A lone glutamate stands out among the hydrophobic side chains and scattered lysines of a mostly helical site on the target, a putative cobalamin binding protein from Methanolobus.

Target sequence: MNENDSTKRELINKAKNSVINFNDAEATNVAMETIRSGIDPVDIIEEGFIEGMKTIGDGFESGKMSLMDILTASKTMNKGISLLKPAAISAHEDSCFFGNLMLSL

Starting minibinder, 69 residues long: SYEARIAETKRRLRATIAEAERILAAETDPDPRKGGKDIIEALKSKLADPNIEPMPVSALFIKVFFNNL

Backbone model:
């Protein structure tokens, strides 16, 4: 596994865990590291932040998490995604890739 | 049936909206309160959507939140 693949997997895990743990600072740090490292922000959003929200959602459906947990996790995810969204849009201006991500949700 | 699944999705969505409104009414911190209000309004809009698809409420939440970014 090369350095970029290892860094991307690390950032994905950090993004996912930031949402699960309601860690706003870690979400923003992950977003800045993603931009600085030149890693595709859509991968961090889709496989990191969104997967964290799905984990919280699974807990909500099973009764282990409250609606407040969903709302709090959503705020944390938004802090990370707000930093990544301009970079994701710029990186994919010539395509509907970001639009396809929105449709798949 | 597909329509029965839609009806169940709407039933759960209405219940979730009602619970979210109770939680928001008890919340005093302005930052989570504002974000919660926006999400509740988006969920109500989804409940009124004639093209709503059957899915778990958590999936609706993610779709609604991401579309409001």

The structures and binding effects described here may be plausible, but all are computed and none is measured. Each round makes one or two substitutions in the binder and compares the variant with the parent sequence, meaning the best design so far.

Q: Does the variant with Ile62 to Leu, in helix 3, hold on to the target more tightly?

A: Seemingly not; its predicted grip stays similar. The starting design has no reliably modelled binding position, while the variant rests Leu62 against target Met53 and Leu105. These contacts bring no clear advantage, and the substitution is not kept.

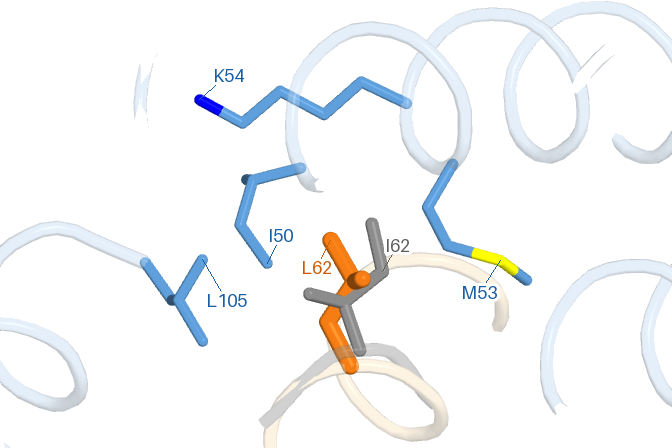
Ile62 to Leu, with the old side chain in gray, the new one in orange, and target Ile50, Met53, Lys54 and Leu105 in blue. Dashes in these pictures mark polar contacts in a single prediction; the discussion ignores those that don't recur across predictions.

Q: If Ile39 in helix 2 is changed to Ser, would you call the result a stronger or weaker binder?

A: Neither; it is predicted to be comparable. A hydrophobic side chain becomes small and polar, but neither version can be placed on the target with confidence, so contacts offer no explanation. Ile39 stays.

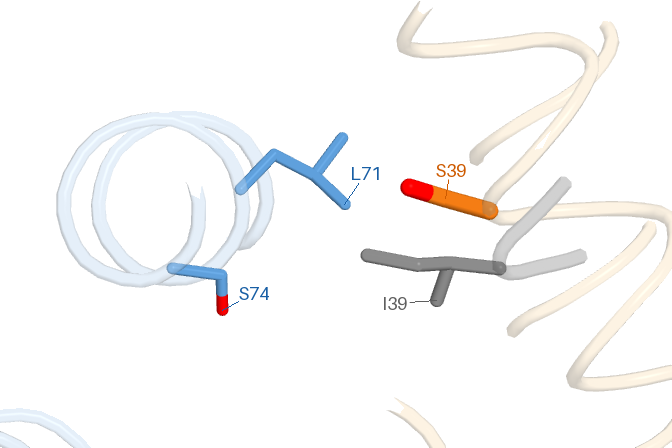
Ile39 to Ser, shown with target Leu71 and Ser74.

Q: Would Phe61 to Ile, in helix 3, be preferred over the parent sequence for engaging the target?

A: Yes, it is predicted to bind far better. Where the parent sequence has no dependable placement, the variant settles with Ile61 against target Ile70. A compact aliphatic side chain may fit this hydrophobic surface more easily than a broad ring. Ile61 is carried forward.

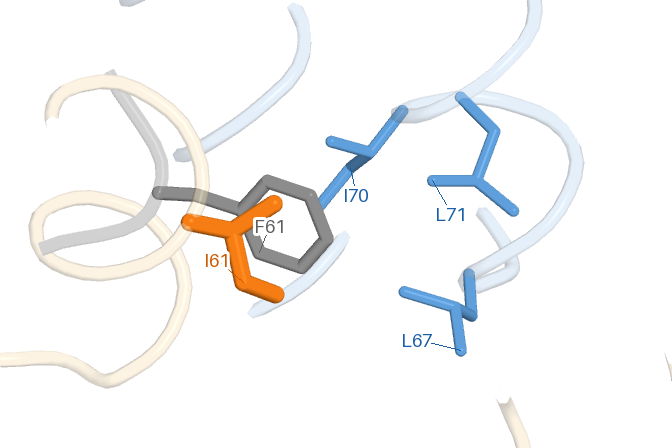
Phe61 to Ile, shown with target Leu67, Ile70 and Leu71.

Q: Might Asn67 to Phe, near the end of helix 3, be expected to bind more poorly?

A: No; predicted binding is similar. Both side chains lie against target Met102, and the larger, more hydrophobic ring finds no additional partner. Asn67 stays.

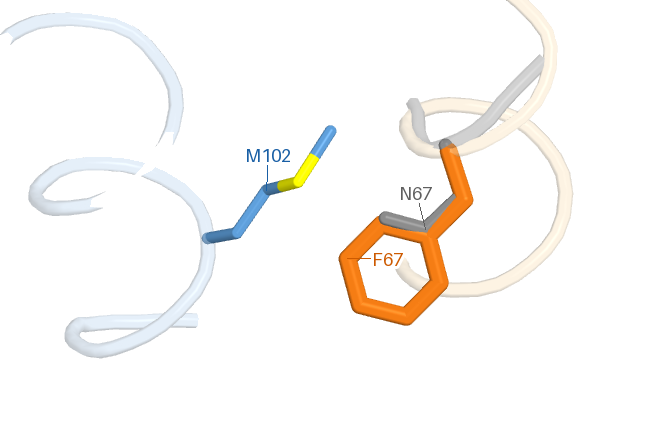
Asn67 to Phe, shown with target Met102.

Q: Is Phe65 to Ile, also in helix 3, worth making?

A: Probably, yes. A large gain in binding is predicted. Phe65 touches target Leu71 and Ser74, whereas Ile65 keeps only Ser74. Meanwhile binder Ile61, one turn away, gains target Phe60 and Leu67. Removing the ring plausibly lets the helix seat better, so a contact lost at one position is repaid at another. Ile65 joins the parent sequence.

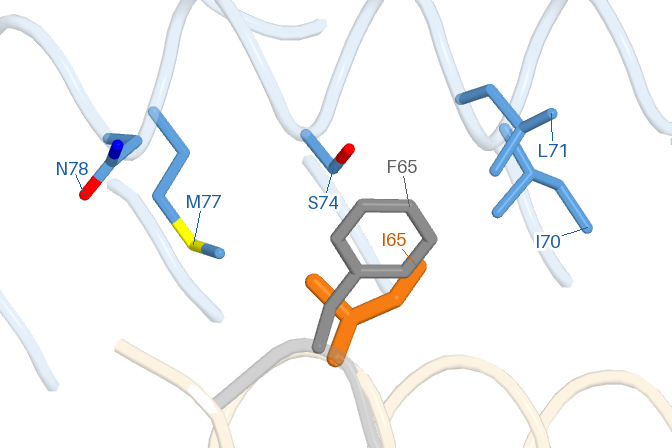
Phe65 to Ile, shown with target Ile70, Leu71, Ser74, Met77 and Asn78.

Q: Is binding gained or reduced with Ser58 to Gly, near the start of helix 3?

A: Reduced, according to the prediction. Ser58 nestles against target Gly57, Phe60 and Glu61, hydrogen bonding to the Gly57 backbone and, through both side chain and backbone, to Glu61. Glycine retains only its backbone bond to Glu61, and binder Phe66 loses target Ile45. Having no side chain probably leaves a gap and may loosen the helix. Ser58 stays.

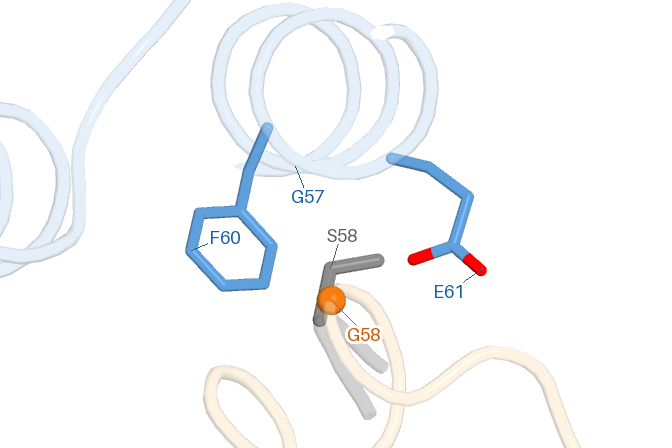
Ser58 to Gly, shown with target Gly57, Phe60 and Glu61.

Q: Does the Ser58 to Thr variant hold the target more tightly?

A: Seemingly not; its modelled grip loosens greatly. Threonine touches the same three target residues and keeps a hydrogen bond to Glu61, but the backbone bonds from binder positions 57 and 58 to that glutamate disappear, as does the bond to target Gly57. Binder Pro56 also loses target Glu61, and binder Ile23 loses target Leu71. The extra methyl branch seems to push the helix start out of position. Ser58 stays.

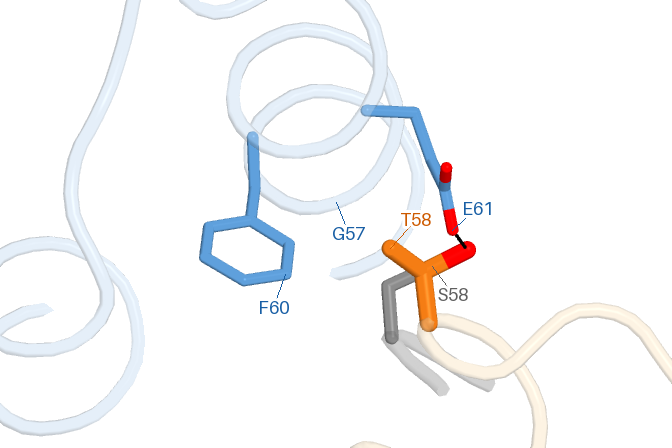
Ser58 to Thr, shown with target Gly57, Phe60 and Glu61.

Q: With Glu19 to Trp in helix 1, would you call the result a stronger or weaker binder?

A: Much weaker, by prediction. Glu19 leans on target Leu67, presumably through the carbon stretch of its side chain. With tryptophan, the binder no longer has a trustworthy placement. The bulky ring may not fit, though there are no new contacts to confirm this. Glu19 stays.

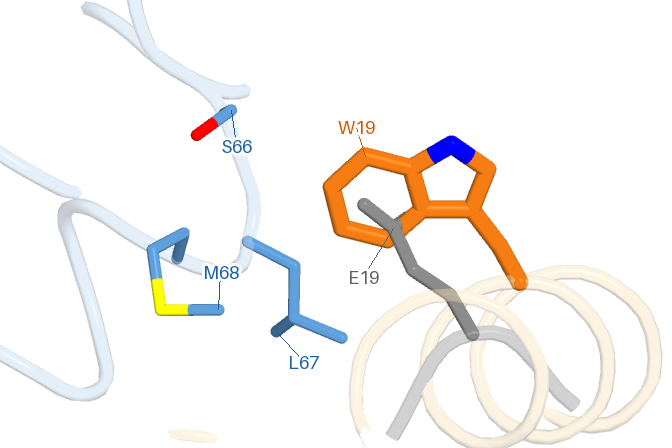
Glu19 to Trp, shown with target Ser66, Leu67 and Met68.

Q: Would Asn67 to Gln be preferred over the parent sequence?

A: No; neither is predicted to bind better. The longer amide gives up target Met102 and finds no lasting replacement, which suggests that this contact contributes little. Asn67 stays.

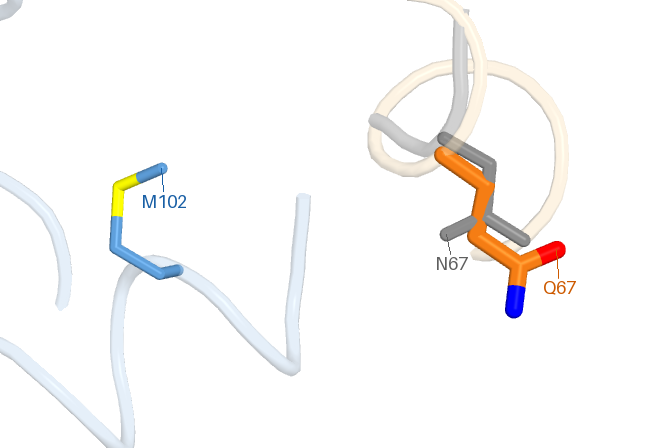
Asn67 to Gln, shown with target Met102.

Q: Might Arg12 to Asn in helix 1, together with Ser58 to Tyr, be expected to bind more poorly?

A: Yes, far poorer binding is expected. Arg12 forms a salt bridge with target Glu61, while Asn12 has no stable partner. Tyr58 still touches target Gly57 and Glu61 but loses Phe60 and all the hydrogen bonds serine makes. Binder Pro56 and Val57 also let go of Glu61, and binder Ile23 of target Leu71. Either substitution could contribute to this unravelling, and neither is kept.

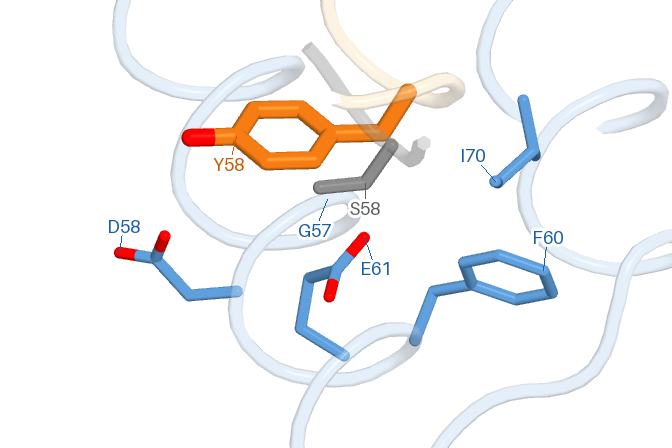
Ser58 to Tyr, shown with target Gly57, Asp58, Phe60, Glu61 and Ile70.

Q: Is Val57 to Arg, at the start of helix 3, worth making?

A: Probably not; binding is predicted to fall sharply. Arg57 keeps the backbone bond to target Glu61 and adds contact with target Phe60. However, Glu61 loses its salt bridge with binder Arg12 and its contact with binder Pro56. A second long, positive side chain may disturb the arrangement around the glutamate. Val57 stays.

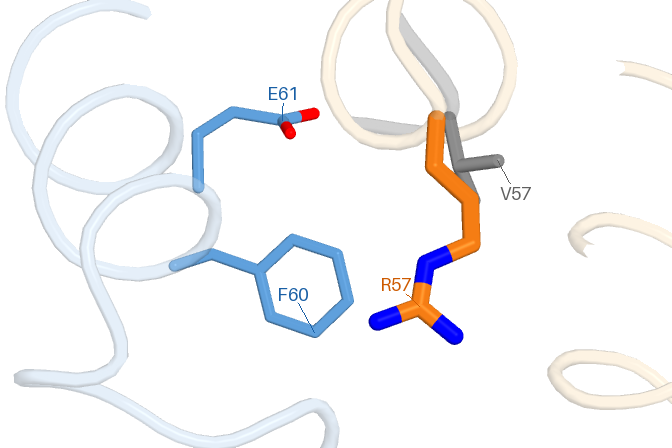
Val57 to Arg, shown with target Phe60 and Glu61.

Q: Is binding gained or reduced with Asn67 to Leu?

A: Neither; computed binding is about unchanged. Leucine meets target Met102 just as asparagine does, and a hydrophobic partner for the methionine apparently adds little here. Asn67 stays.

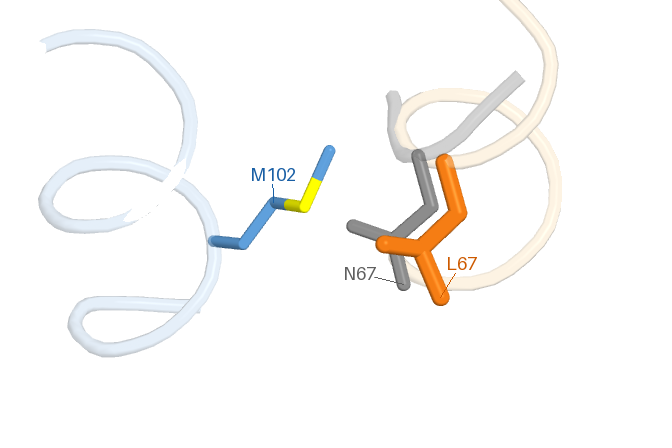
Asn67 to Leu, shown with target Met102.

Q: Does the Glu19 to Asp variant hold on more tightly?

A: Seemingly not; its predicted grip loosens. Aspartate keeps the charge but is one carbon shorter, and it only grazes target Leu67, on which glutamate rests. Reach therefore appears to matter at this position. Glu19 stays.

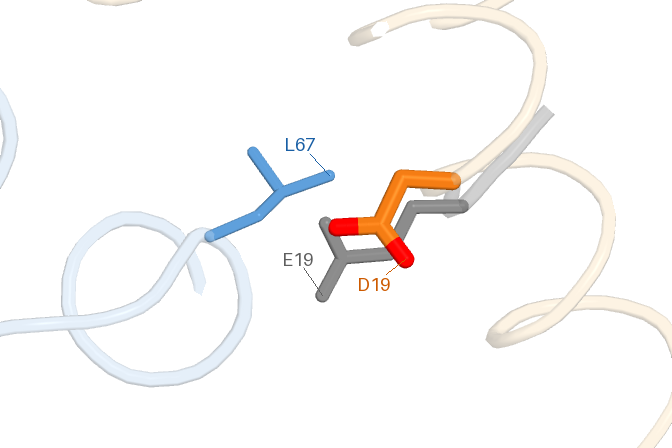
Glu19 to Asp, shown with target Leu67.

Q: If Ser58 is changed to Ala, is the result a stronger or weaker binder?

A: Neither; the prediction is comparable to before. Alanine lacks serine's hydroxyl bonds but preserves the fit against target Gly57, Phe60 and Glu61, along with the backbone bond to Glu61. Set beside glycine and threonine, this suggests that a small side chain matters more than a hydroxyl. Ser58 stays.

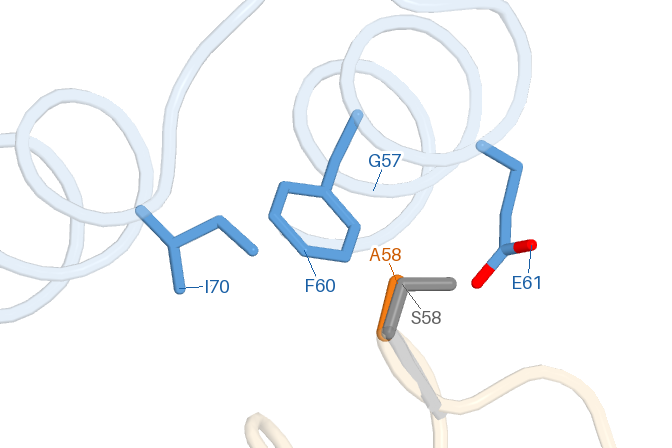
Ser58 to Ala, shown with target Gly57, Phe60, Glu61 and Ile70.

Q: Would Phe66 to Thr, in helix 3, be preferred for engaging the target?

A: No, the parent sequence is predicted to bind better. Phe66 sits among target Ile45, Ile50, Ile81, Phe98, Leu101, Met102 and Leu105. Threonine reaches only Ile50 and Leu105, probably leaving much of this hydrophobic pocket unfilled. Phe66 stays.

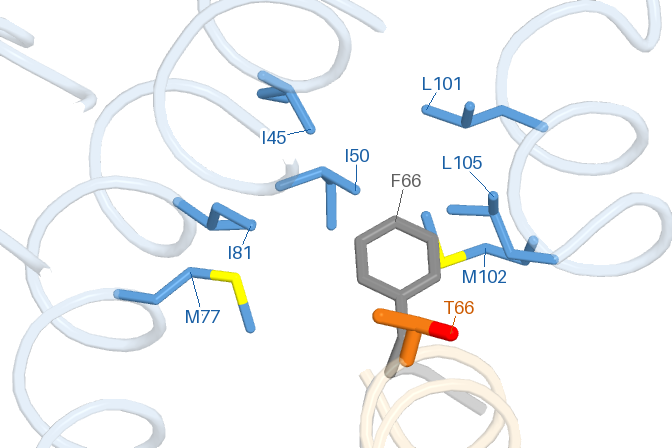
Phe66 to Thr, shown with target Ile45, Ile50, Met77, Ile81, Leu101, Met102 and Leu105.

Q: Might Pro32 to Gln, in helix 2, be expected to bind more poorly?

A: No; it is expected to bind better. Proline has no consistent contact with the target, whereas glutamine hydrogen bonds to target Lys75. Its flexible amide can accept a bond from lysine, which plausibly accounts for the gain. Gln32 is carried forward.

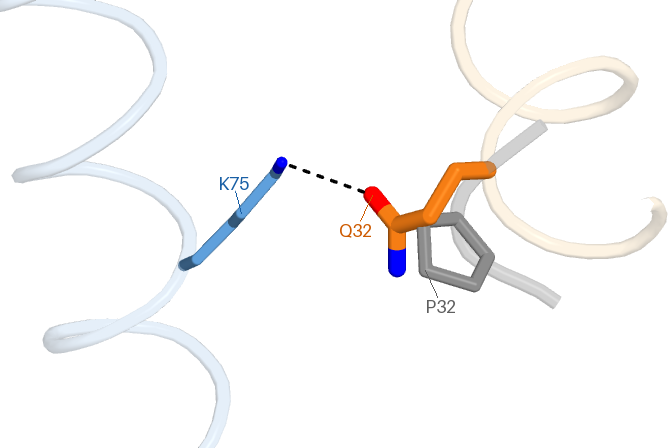
Pro32 to Gln, shown with target Lys75.

Q: Is it worth combining Ser58 to Gly with Ile62 to Leu?

A: Probably not; binding is predicted to fall. Gly58 again keeps only its backbone bond to target Glu61. Leu62 retains target Met53 and adds Lys54. Binder Phe66 gains target Met53 but loses Ile45 and Ile81, and binder Ile61 loses target Leu67. The decline resembles that with glycine alone, making it the likelier cause. The pair is not kept.

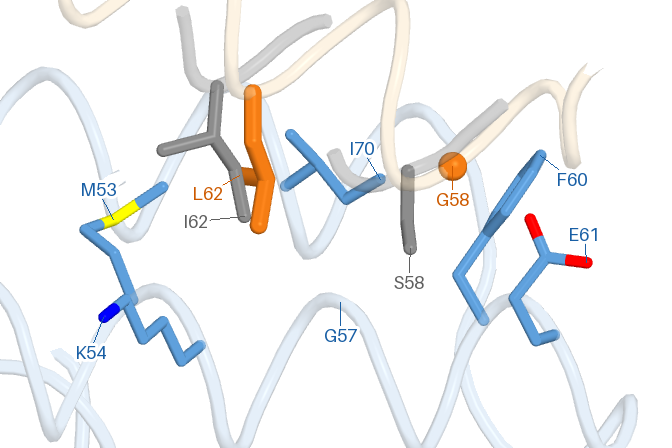
Ser58 to Gly and Ile62 to Leu, shown with target Met53, Lys54, Gly57, Phe60, Glu61 and Ile70.

Q: Is binding gained or reduced with Gly35 to Leu in helix 2, together with Ile62 to Leu?

A: Gained, in the prediction. Gly35 has no regular partner, while Leu35 brushes target Leu71 and Ser74, and position 62 stays on target Met53. Elsewhere, binder Phe66 gains target Met53 and binder Leu69 gains target Met77. In exchange, binder Thr16 loses target Leu67, Phe66 loses target Ile45, and Gln32 loses its hydrogen bond to target Lys75.

These mixed changes do not clearly explain the gain. Ile62 to Leu alone makes little difference in the starting design, but the parent sequence has since changed, so the credit belongs to the pair. Both are carried forward.

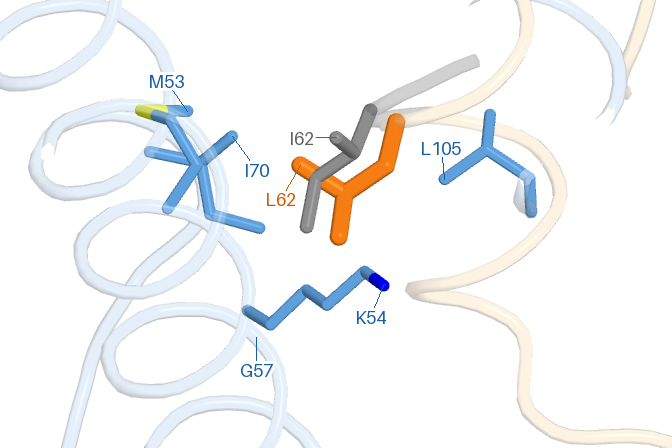
Ile62 to Leu, shown with target Met53, Lys54, Gly57, Ile70 and Leu105.

Q: Does the Asn67 to Gly variant hold the target more tightly?

A: Seemingly not; its modelled grip stays similar. Contact with target Met102 dwindles to a faint touch at no evident cost, again suggesting that this side chain does little at the interface. Asn67 stays.

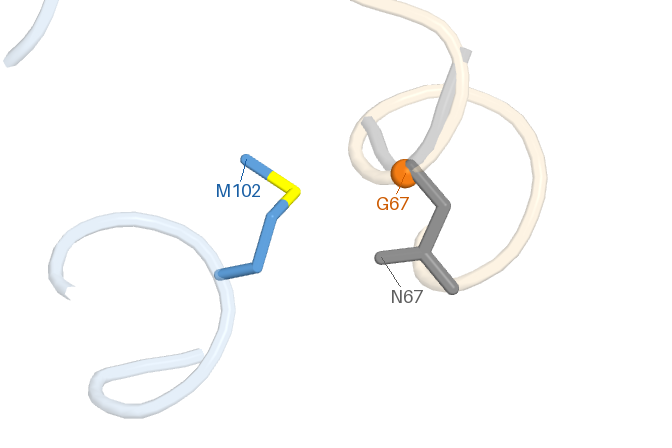
Asn67 to Gly, shown with target Met102.

The best design overall combines Pro32 to Gln, Gly35 to Leu, Phe61 to Ile, Ile62 to Leu and Phe65 to Ile. It is predicted to bind far better than the start, and its interface is modelled with confidence.

Its sequence is: SYEARIAETKRRLRATIAEAERILAAETDPDQRKLGKDIIEALKSKLADPNIEPMPVSALILKVIFNNL

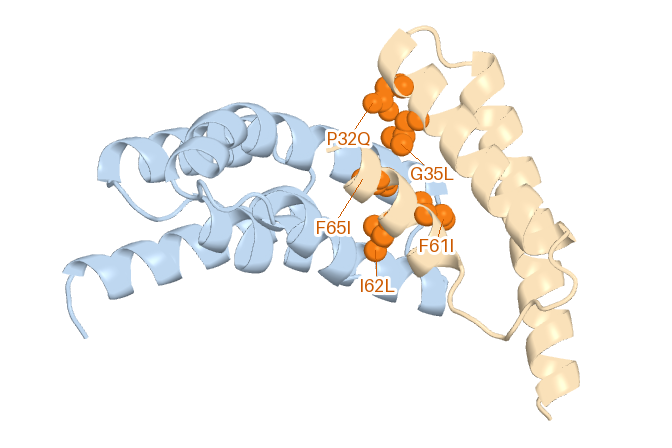
The whole final complex, with the target in pale blue, the binder in pale orange, and side chains that differ from the start as orange spheres.

For this target, the predictions favor a binder that lays helix 3 along the hydrophobic surface with side chains of the appropriate size. Isoleucine is strongly preferred to phenylalanine at binder position 61, facing target Phe60, Leu67 and Ile70, and at position 65, facing target Ser74. Position 66 instead favors the large ring of phenylalanine over threonine. Binder Leu62 and Leu69 extend this face, while binder Ile23 covers target Leu67, Met68 and Leu71 from helix 1.

Around target Glu61, the predictions favor an intact polar network: a salt bridge from binder Arg12, backbone hydrogen bonds from positions 57 and 58, and a small serine or alanine at 58. They also favor glutamate at binder position 19, glutamine at 32, and leucines at 35 and 62 taken together. Position 67 tolerates every replacement tried, with no gain from any.

The choices predicted to weaken binding, and so the ones to avoid, are glycine or a branched side chain at 58, arginine at 57, a shorter or much bulkier residue at 19, a small polar residue at 66, and phenylalanine at 61 or 65.